Mutations in a minibinder against a MoaD/ThiS family protein

The target is a MoaD/ThiS family protein from the Terrabacteria group.

Target sequence: MQIEVSIPSMLRDCTKGKVKFPLEAQMLDEAISQIIIDYPLLRVHLYTESGELRKHVLIFYNDESIAWLERLDIPLQAGDRIMVFQAVSGG

Starting binder sequence: SRSRARLRAIIAAASAKLFEVKERAKEGGDLEELAREVERLKEEFERELRRRGIDVEEHRDEIDDFKDLLEMMARSYAKRAAQ

The predicted pose of the binder on its target:
């Protein structure tokens, strides 16, 4: 499934200047992992050294925060969106 | 650069309030009330940009990213409150 990913504009140097880009994935958890595989410079900004999502980073699947989802191994549909936000500017 | 520093201070202050809301949601707070609080925070953020004379077009991407975050948080909490 082709979906759209958006990342904070402040991190555009980690994604070769793209704040929105297409991504091919079948499952939501796969898609989240694939973002980091495609753009490894994002890892340090989104995740702690222990692999946990940083508390100031929020990821939405369409209109729901992934923190509210019971599971992330969910099939994607064409046109789905994954949106990454930072609650703190810069850095 | 001075304008960017002012914008980032405005975002940082609003982010601190957003994280207080997020902690209250995590602790089982009233999500309908918290959604409205995030909407008021968005309105306050917009007023602060005008009050401080922030050039919105110069900083369009960063401002829109933060507004979109606030809108998504409010929508997410409101949706959960209705379930």
């Amino acid at each position: 499934m082709q979906i759209e990913v958006s990342i904070p504009s402040m991190l555009r140097d980690c994604t070769k200047g793209k704040v929105k880009f297409p991504l091919e994935a079948q499952m939501l958890d796969e898609a989240i992992s694939q973002i980091i595989i495609d753009y490894p410079l994002l890892r340090v900004h989104l995740y702690t050294e222990s692999g946990e999502l940083r508390k100031h980073v929020l990821i939405f699947y369409n209109d729901e925060s992934i923190a509210w989802l019971e599971r992330l191994d969910i099939p994607l549909q064409a046109g789905d969106r994954i949106m990454v936000f930072q609650a703190v500017s810069g850095g | 650069s001075r304008s960017r520093a002012r914008l980032r201070a405005i975002i940082a202050a609003a982010s601190a309030k957003l994280f207080e809301v997020k902690e209250r949601a995590k602790e089982g707070g009233d999500l309908e009330e918290l959604a409205r609080e995030v909407e008021r925070l968005k309105e306050e953020f917009e007023r602060e940009l005008r009050r401080r004379g922030i050039d919105v077009e110069e900083h369009r991407d960063e401002i829109d990213d933060f507004k979109d975050l606030l809108e998504m948080m409010a929508r997410s909490y409101a949706k959960r409150a209705a379930q």

All structures and effects described here are computed predictions, not measurements, and real binding may differ.

Round 1 tests L18N/F19W/R80Q. In the binder's first helix, Leu18 grazes target Ala87, and Phe19 rests against target Lys55, His56 and Ala87. In the third helix, Arg80 lies against target Trp68 and hydrogen bonds to its backbone. For this binder, the set is predicted to hinder binding and is dropped. Asn18 makes no lasting contact, Trp19 only brushes Lys55, and Gln80 loses the hydrogen bond. Poorer fit at either end of the interface could be responsible.

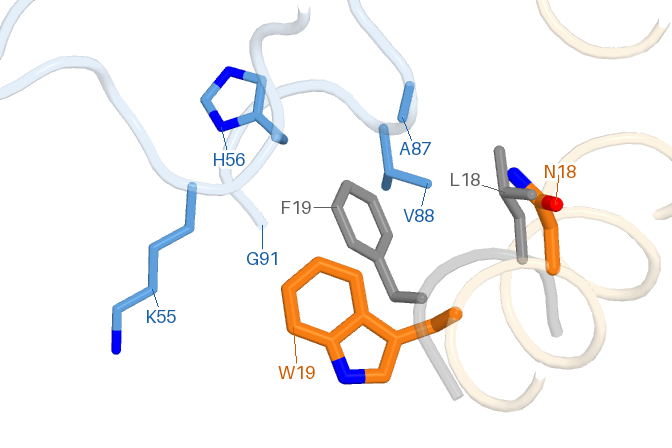
F19W and L18N near target Lys55, His56 and Ala87, with old side chains in gray, new ones in orange and target residues in blue. The close-ups each come from a single predicted structure, whose polar contacts are dashed; the text follows the consensus of the predictions, so the two can differ.

Round 2 makes F66M, at a third-helix position with only marginal contact to target Ala87. The substitution is predicted to match the working design, which stays unchanged. Met66 has no persistent contact with the target, suggesting that the ring contributes little directly.

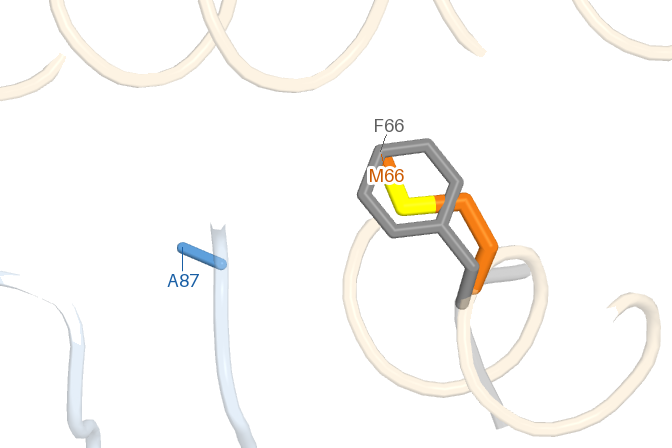
F66M beside target Ala87.

Round 3 combines A25I/D65N/R75K. Binder Ala25 skims target Trp68, Asp65 hydrogen bonds to both the side chain and backbone of target Ser9, and Arg75 leans on target Asp63. Predicted affinity falls sharply, and the variant is discarded. Ile25 remains peripheral, Lys75 disengages, and Asn65 gives up the Ser9 bonds. An amide accepts hydrogen bonds less well than a carboxylate, making D65N a plausible cause, though it is not tested alone.

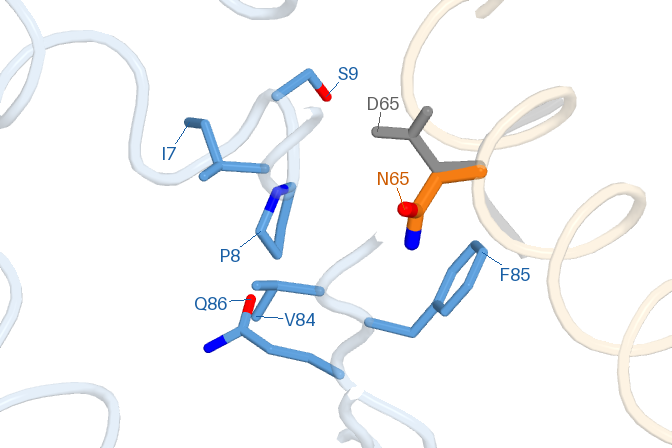
D65N near target Pro8, Ser9, Val84 and Phe85.

Round 4 tests D61E/D65N/S76R, all in the third helix. Asp61 forms a salt bridge with target Arg12, Asp65 holds target Ser9, and Ser76 sits loosely among target Phe60, Asp63, Glu64, Ser65 and Trp68. The set is predicted to hinder binding severely and is not kept. The variant cannot be placed reliably on the target, so its contacts are unknown. The recurrence of D65N adds to the suspicion that position 65 needs its charge.

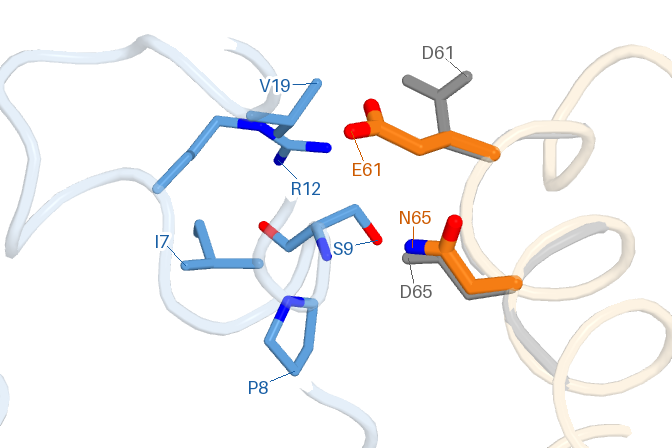
D65N and D61E near target Ser9 and Arg12, with the variant laid onto the earlier design's pose.

Round 5 introduces D61L/Y77R, replacing the binder's salt-bridge partner for target Arg12 and a ring that lies against target Trp68. The pair is predicted to underperform the working design and is set aside. Leu61 meets target Met10 but cannot pair with Arg12. Arg77 still touches Trp68, while binder Arg80 loses its backbone bond there. The cost may come from either site.

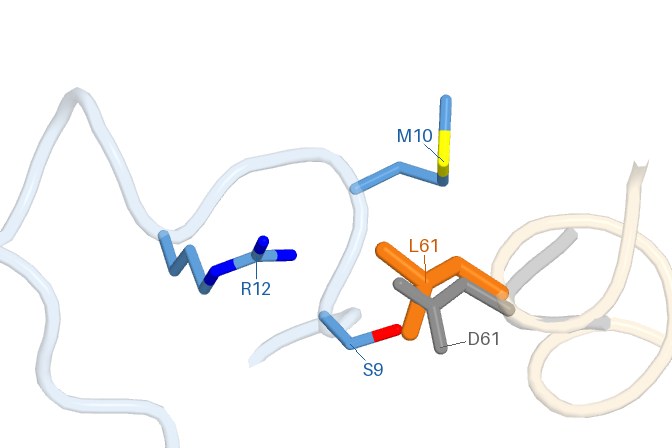
D61L near target Ser9, Met10 and Arg12, with the old binder laid onto the new pose.

Round 6 tests F19L/A25N/D65E. Binder Phe19 covers target Lys55, His56 and Ala87, Ala25 is at the edge of target Trp68, and Asp65 bonds to target Ser9. Predicted affinity is about level with the working design, which is retained. Leu19 keeps only Ala87, Asn25 settles against Trp68, and Glu65 preserves the Ser9 bonds while reaching target Pro8. A longer carboxylate thus appears acceptable. The bridge from binder Asp61 to target Arg12 disappears without net cost, so it may be dispensable.

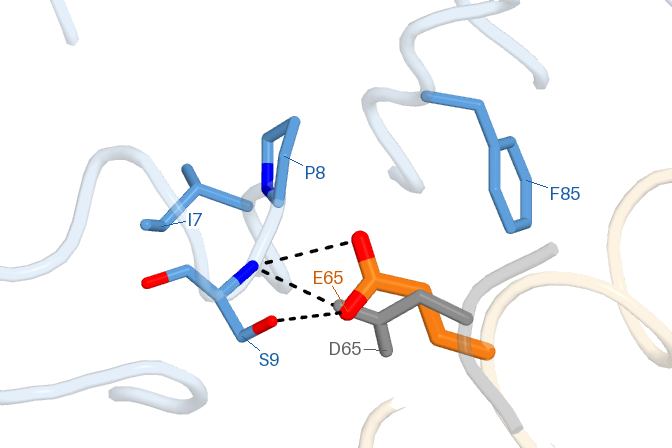
D65E beside target Pro8 and Ser9.

Round 7 makes F66A/K79M/R80E. Binder Phe66 grazes target Ala87, Lys79 forms salt bridges with target Asp63 and Glu64, and Arg80 engages target Trp68. For this binder, the mutations are predicted to hinder binding greatly and are rejected. Ala66 is out of contact, Met79 touches Asp63 without a charge to pair with it, and Glu80 brings a negative charge close to Glu64. Lost attraction and added repulsion at this acidic loop are the likely explanation.

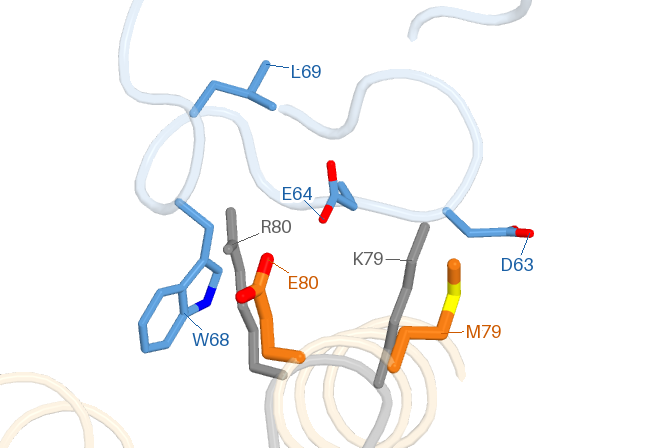
R80E and K79M near target Asp63, Glu64 and Trp68.

Round 8 tests M73R/R75A. Binder Met73 sits against the target's strand residues Leu58 and Phe60, and Arg75 against target Asp63. The pair is predicted to underperform the working design by a wide margin and is dropped. No dependable bound arrangement emerges. Burying a charge against a hydrophobic strand would be costly, although the loss of Arg75 may also matter.

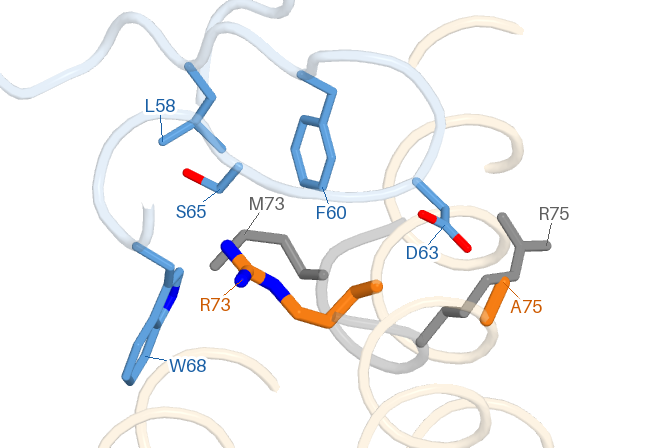
M73R and R75A near target Leu58, Phe60 and Asp63.

Round 9 introduces D68P/K79E. Binder Asp68 contacts target Phe85, and Lys79 pairs with target Asp63 and Glu64. Predicted affinity decreases, so the working design stands. Pro68 still meets Phe85, but Glu79 loses the salt bridges and only skims Asp63. The charge reversal probably suits this loop poorly, and a proline may also strain the third helix.

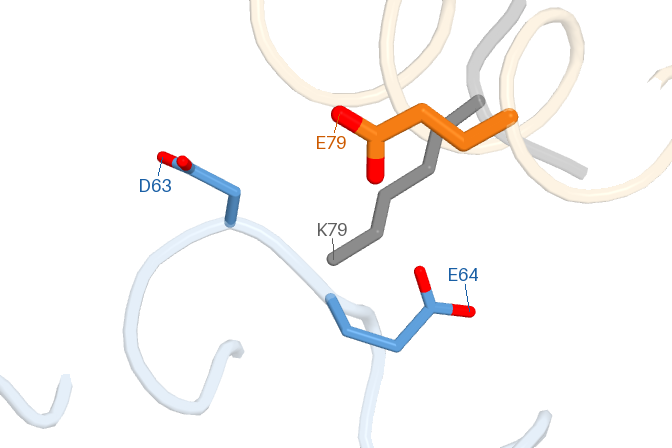
K79E beside target Asp63 and Glu64.

Round 10 combines R8N/D65E/R80G. Binder Arg8 lightly touches target Met10 and Ser89, Asp65 bonds to target Ser9, and Arg80 lies along target Trp68. The set is predicted to hinder binding strongly and is not adopted. Glu65 again keeps the Ser9 bonds, whereas Asn8 and Gly80 make no stable contact. Since D65E was tolerated in round 6, the other mutations are likelier causes, particularly removal of the side chain at position 80.

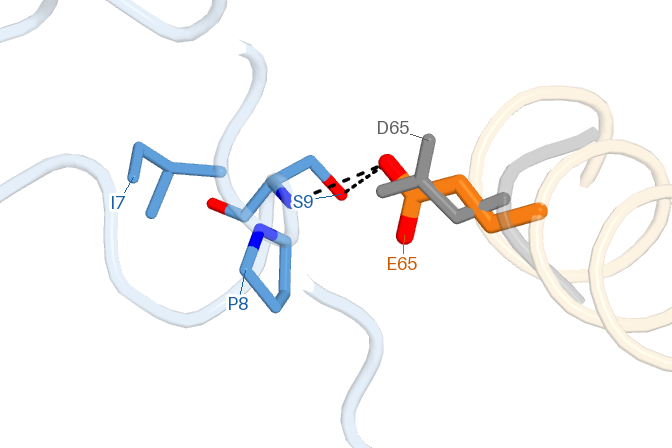
D65E near target Ile7, Pro8 and Ser9.

Round 11 tests F19I/L31K/Y77F. Binder Phe19 contacts target Lys55, His56 and Ala87, while Leu31, in the second helix, and Tyr77 both meet target Trp68. The set is predicted to match the working design and is not carried forward. Ile19 keeps His56, Lys31 leaves the interface, and Phe77 stays against Trp68. The Leu31 contact and the Tyr77 hydroxyl seem unnecessary, though new hydrogen bonds from binder Lys22 and Ser76 could mask small losses.

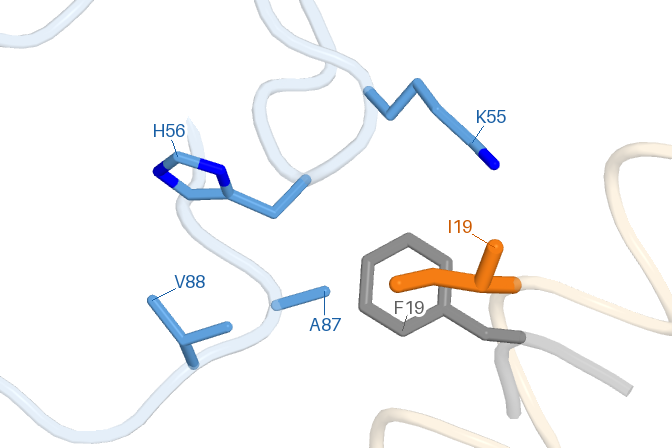
F19I near target Lys55, His56 and Ala87.

Round 12 makes I11L/E62Q. Binder Ile11 touches Ser89 in the target's C-terminal tail, and Glu62 rests on target Met10. Predicted affinity increases, and this variant becomes the working design. Leu11 now contacts target Val88, and binder Ser15 gains a hydrogen bond to the Val88 backbone. Gln62 keeps the Met10 contact without a charge. A better-seated tail or a neutral neighbor for methionine could each account for the gain.

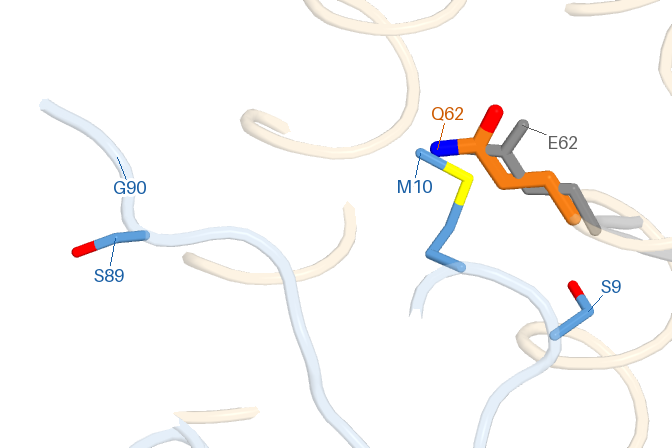
E62Q near target Ser9, Met10 and Ser89.

Round 13 tests D65R/Y77V, replacing the binder's hydrogen-bond partner for target Ser9 and its ring against target Trp68. For this binder, the pair is predicted to hinder binding greatly and is discarded. Arg65 bonds instead to target Ser6 and the backbones of Ile7 and Val84, and binder Asp61 loses target Ser9 and Arg12. Val77 still touches Trp68. The new bonds apparently do not replace a carboxylate at Ser9, though the smaller valine may share the blame.

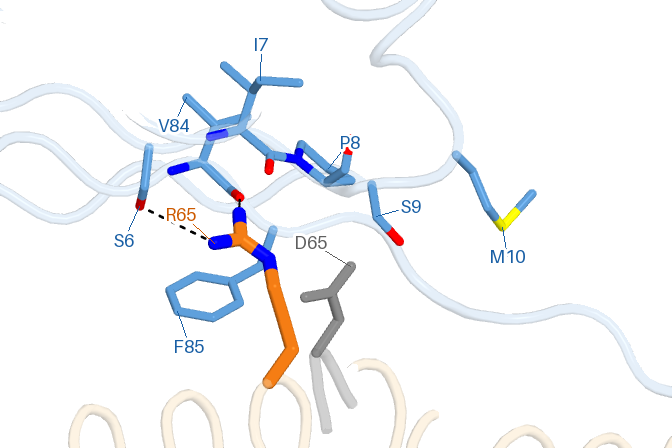
D65R among target Ser6, Ile7, Ser9, Val84 and Phe85.

Round 14 introduces F19E/D65T. In the working design, Phe19 lies against target His56 and Ala87, and Asp65 still holds target Ser9. The pair is predicted to fall far short of the working design and is dropped. Its position on the target is too uncertain to assign contacts. Threonine removes the carboxylate, and glutamate puts a charge where hydrophobic residues have been tolerated, so both are suspect.

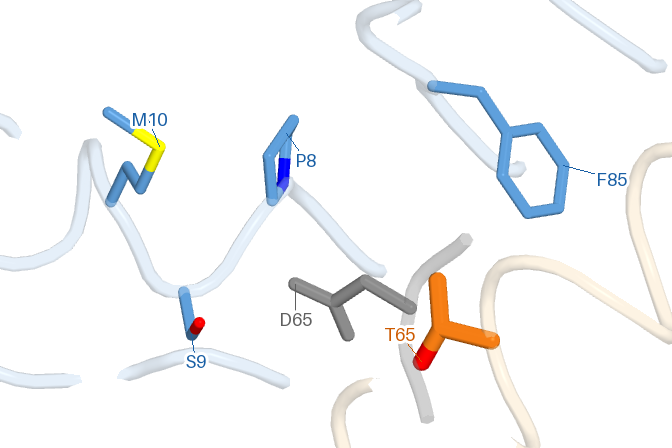
D65T near target Pro8, Ser9 and Met10.

Round 15 makes M72A, in the middle of the third helix, where methionine spans target Phe60, Asp63, Met83 and Phe85. Predicted affinity decreases, and Met72 is retained. Alanine stays near both phenylalanines but cannot reach Met83 or Asp63, and binder Asp65 loses its bond to the side chain of target Ser9. This single mutation suggests that the hydrophobic patch needs a long side chain to fill it.

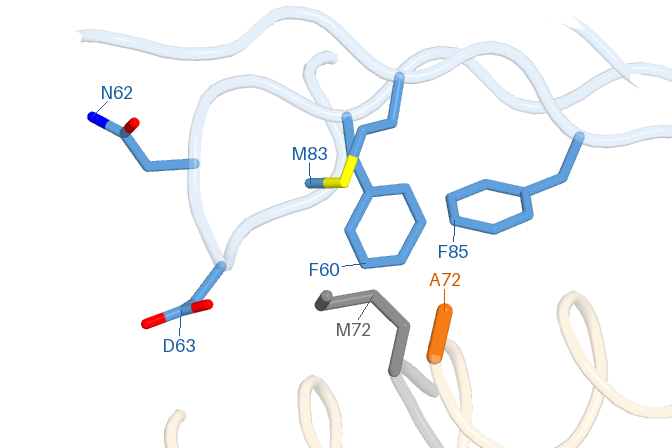
M72A near target Phe60, Asp63, Met83 and Phe85.

Round 16 tests S76M, one helical turn further on, where serine only brushes target Phe60, Asp63, Glu64, Ser65 and Trp68. For this binder, the mutation is predicted to help binding and joins the working design. Met76 fits against Phe60, Glu64, Ser65 and Trp68. Its flexible, nonpolar side chain probably fills space near the aromatic rings that serine leaves open. The arginine tried here in round 4 offers no fair comparison, because it came with D61E/D65N.

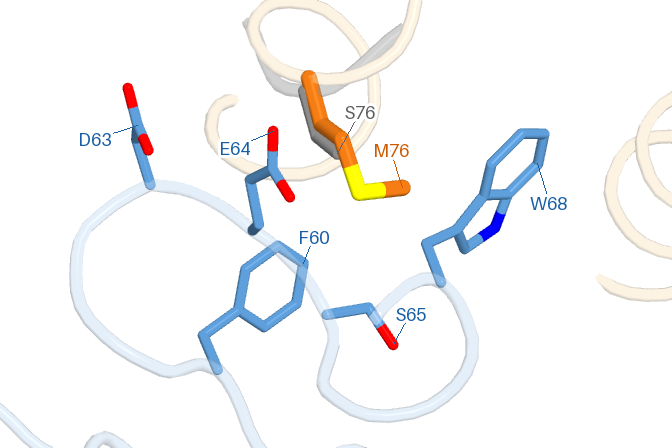
S76M among target Phe60, Glu64, Ser65 and Trp68.

Round 17 combines L31H/L69V. Binder Leu31 touches target Trp68, and Leu69 lies across target Leu58 and Phe85. The pair is predicted to underperform the working design substantially and is rejected. His31 keeps Trp68, while Val69 trades Leu58 for target Phe60. Binder Met72 loses Phe85, and Ser15 lets go of target Val88. Because position 31 accepted lysine in round 11, the shorter, β-branched valine is the likelier source of disruption.

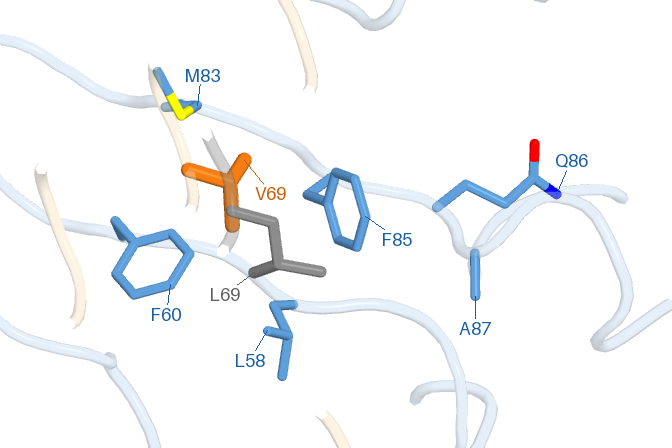
L69V near target Leu58, Phe60 and Phe85.

Round 18 tests A12K/K22R/K79R. Binder Ala12 grazes target Val88, Lys22 rests on target Leu58, and Lys79 now forms a salt bridge with target Asp63 alone. Predicted affinity increases, and all three mutations are kept. Lys12 lies along target Val88 and Gly90, and Arg22 hydrogen bonds to the backbone of target Lys55. Arg79 bridges both Asp63 and Glu64 and also bonds to the Asp63 backbone. Arginine's broad charged group seems well suited to this loop, but the individual contributions are not separated.

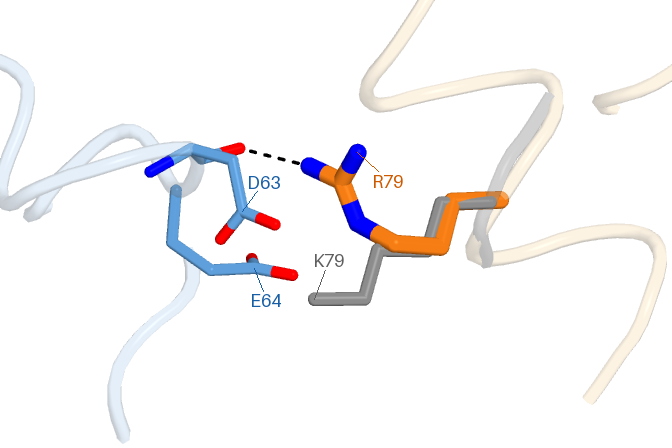
K79R beside target Asp63 and Glu64.

The best design overall carries I11L/A12K/K22R/E62Q/S76M/K79R. It is predicted to bind far better than the starting design, and its interface is modelled with confidence.

Final binder sequence: SRSRARLRAILKAASAKLFEVRERAKEGGDLEELAREVERLKEEFERELRRRGIDVEEHRDQIDDFKDLLEMMARMYARRAAQ

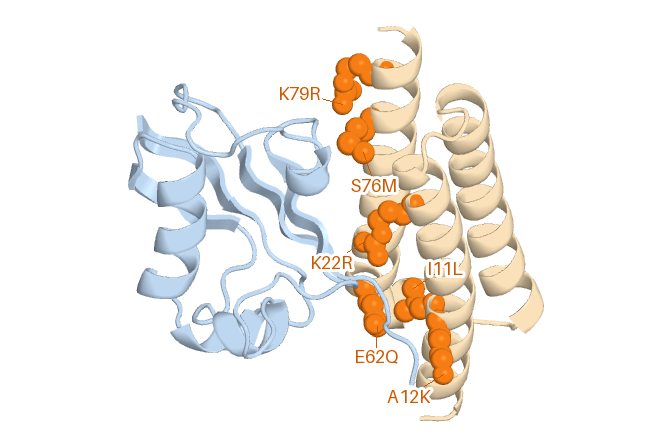
The final complex, with the target in pale blue, the binder in pale orange and side chains that differ from the start as orange spheres.

The predictions favor a third helix that covers the target's Leu58, Phe60, Met83 and Phe85 with long hydrophobic side chains, here Leu69, Met72, Met73 and Met76. Evidence is most direct for positions 72 and 76, where methionine is preferred to a small residue in single mutations. On one side of this patch, target Ser9 favors a carboxylate at binder position 65, either aspartate or glutamate. On the other, target Asp63 and Glu64 favor positive charge, supplied by Arg79 and Arg80. Target Trp68 is well served by Arg80 together with an aromatic ring at position 77. In the first helix, the favored design holds the target's tail with Leu11, Lys12 and Ser15, bonds to the target's Lys55 backbone through Arg22, and keeps a hydrophobic residue at position 19, where leucine and isoleucine also appear tolerable.

The predictions disfavor shortening the central hydrophobic side chains, placing a charge at position 73, removing the carboxylate at 65, putting acidic residues at 79 or 80, and introducing proline into the third helix. Apart from the case of Met72, these cautions are inferred from variants with several mutations, and all await experimental testing.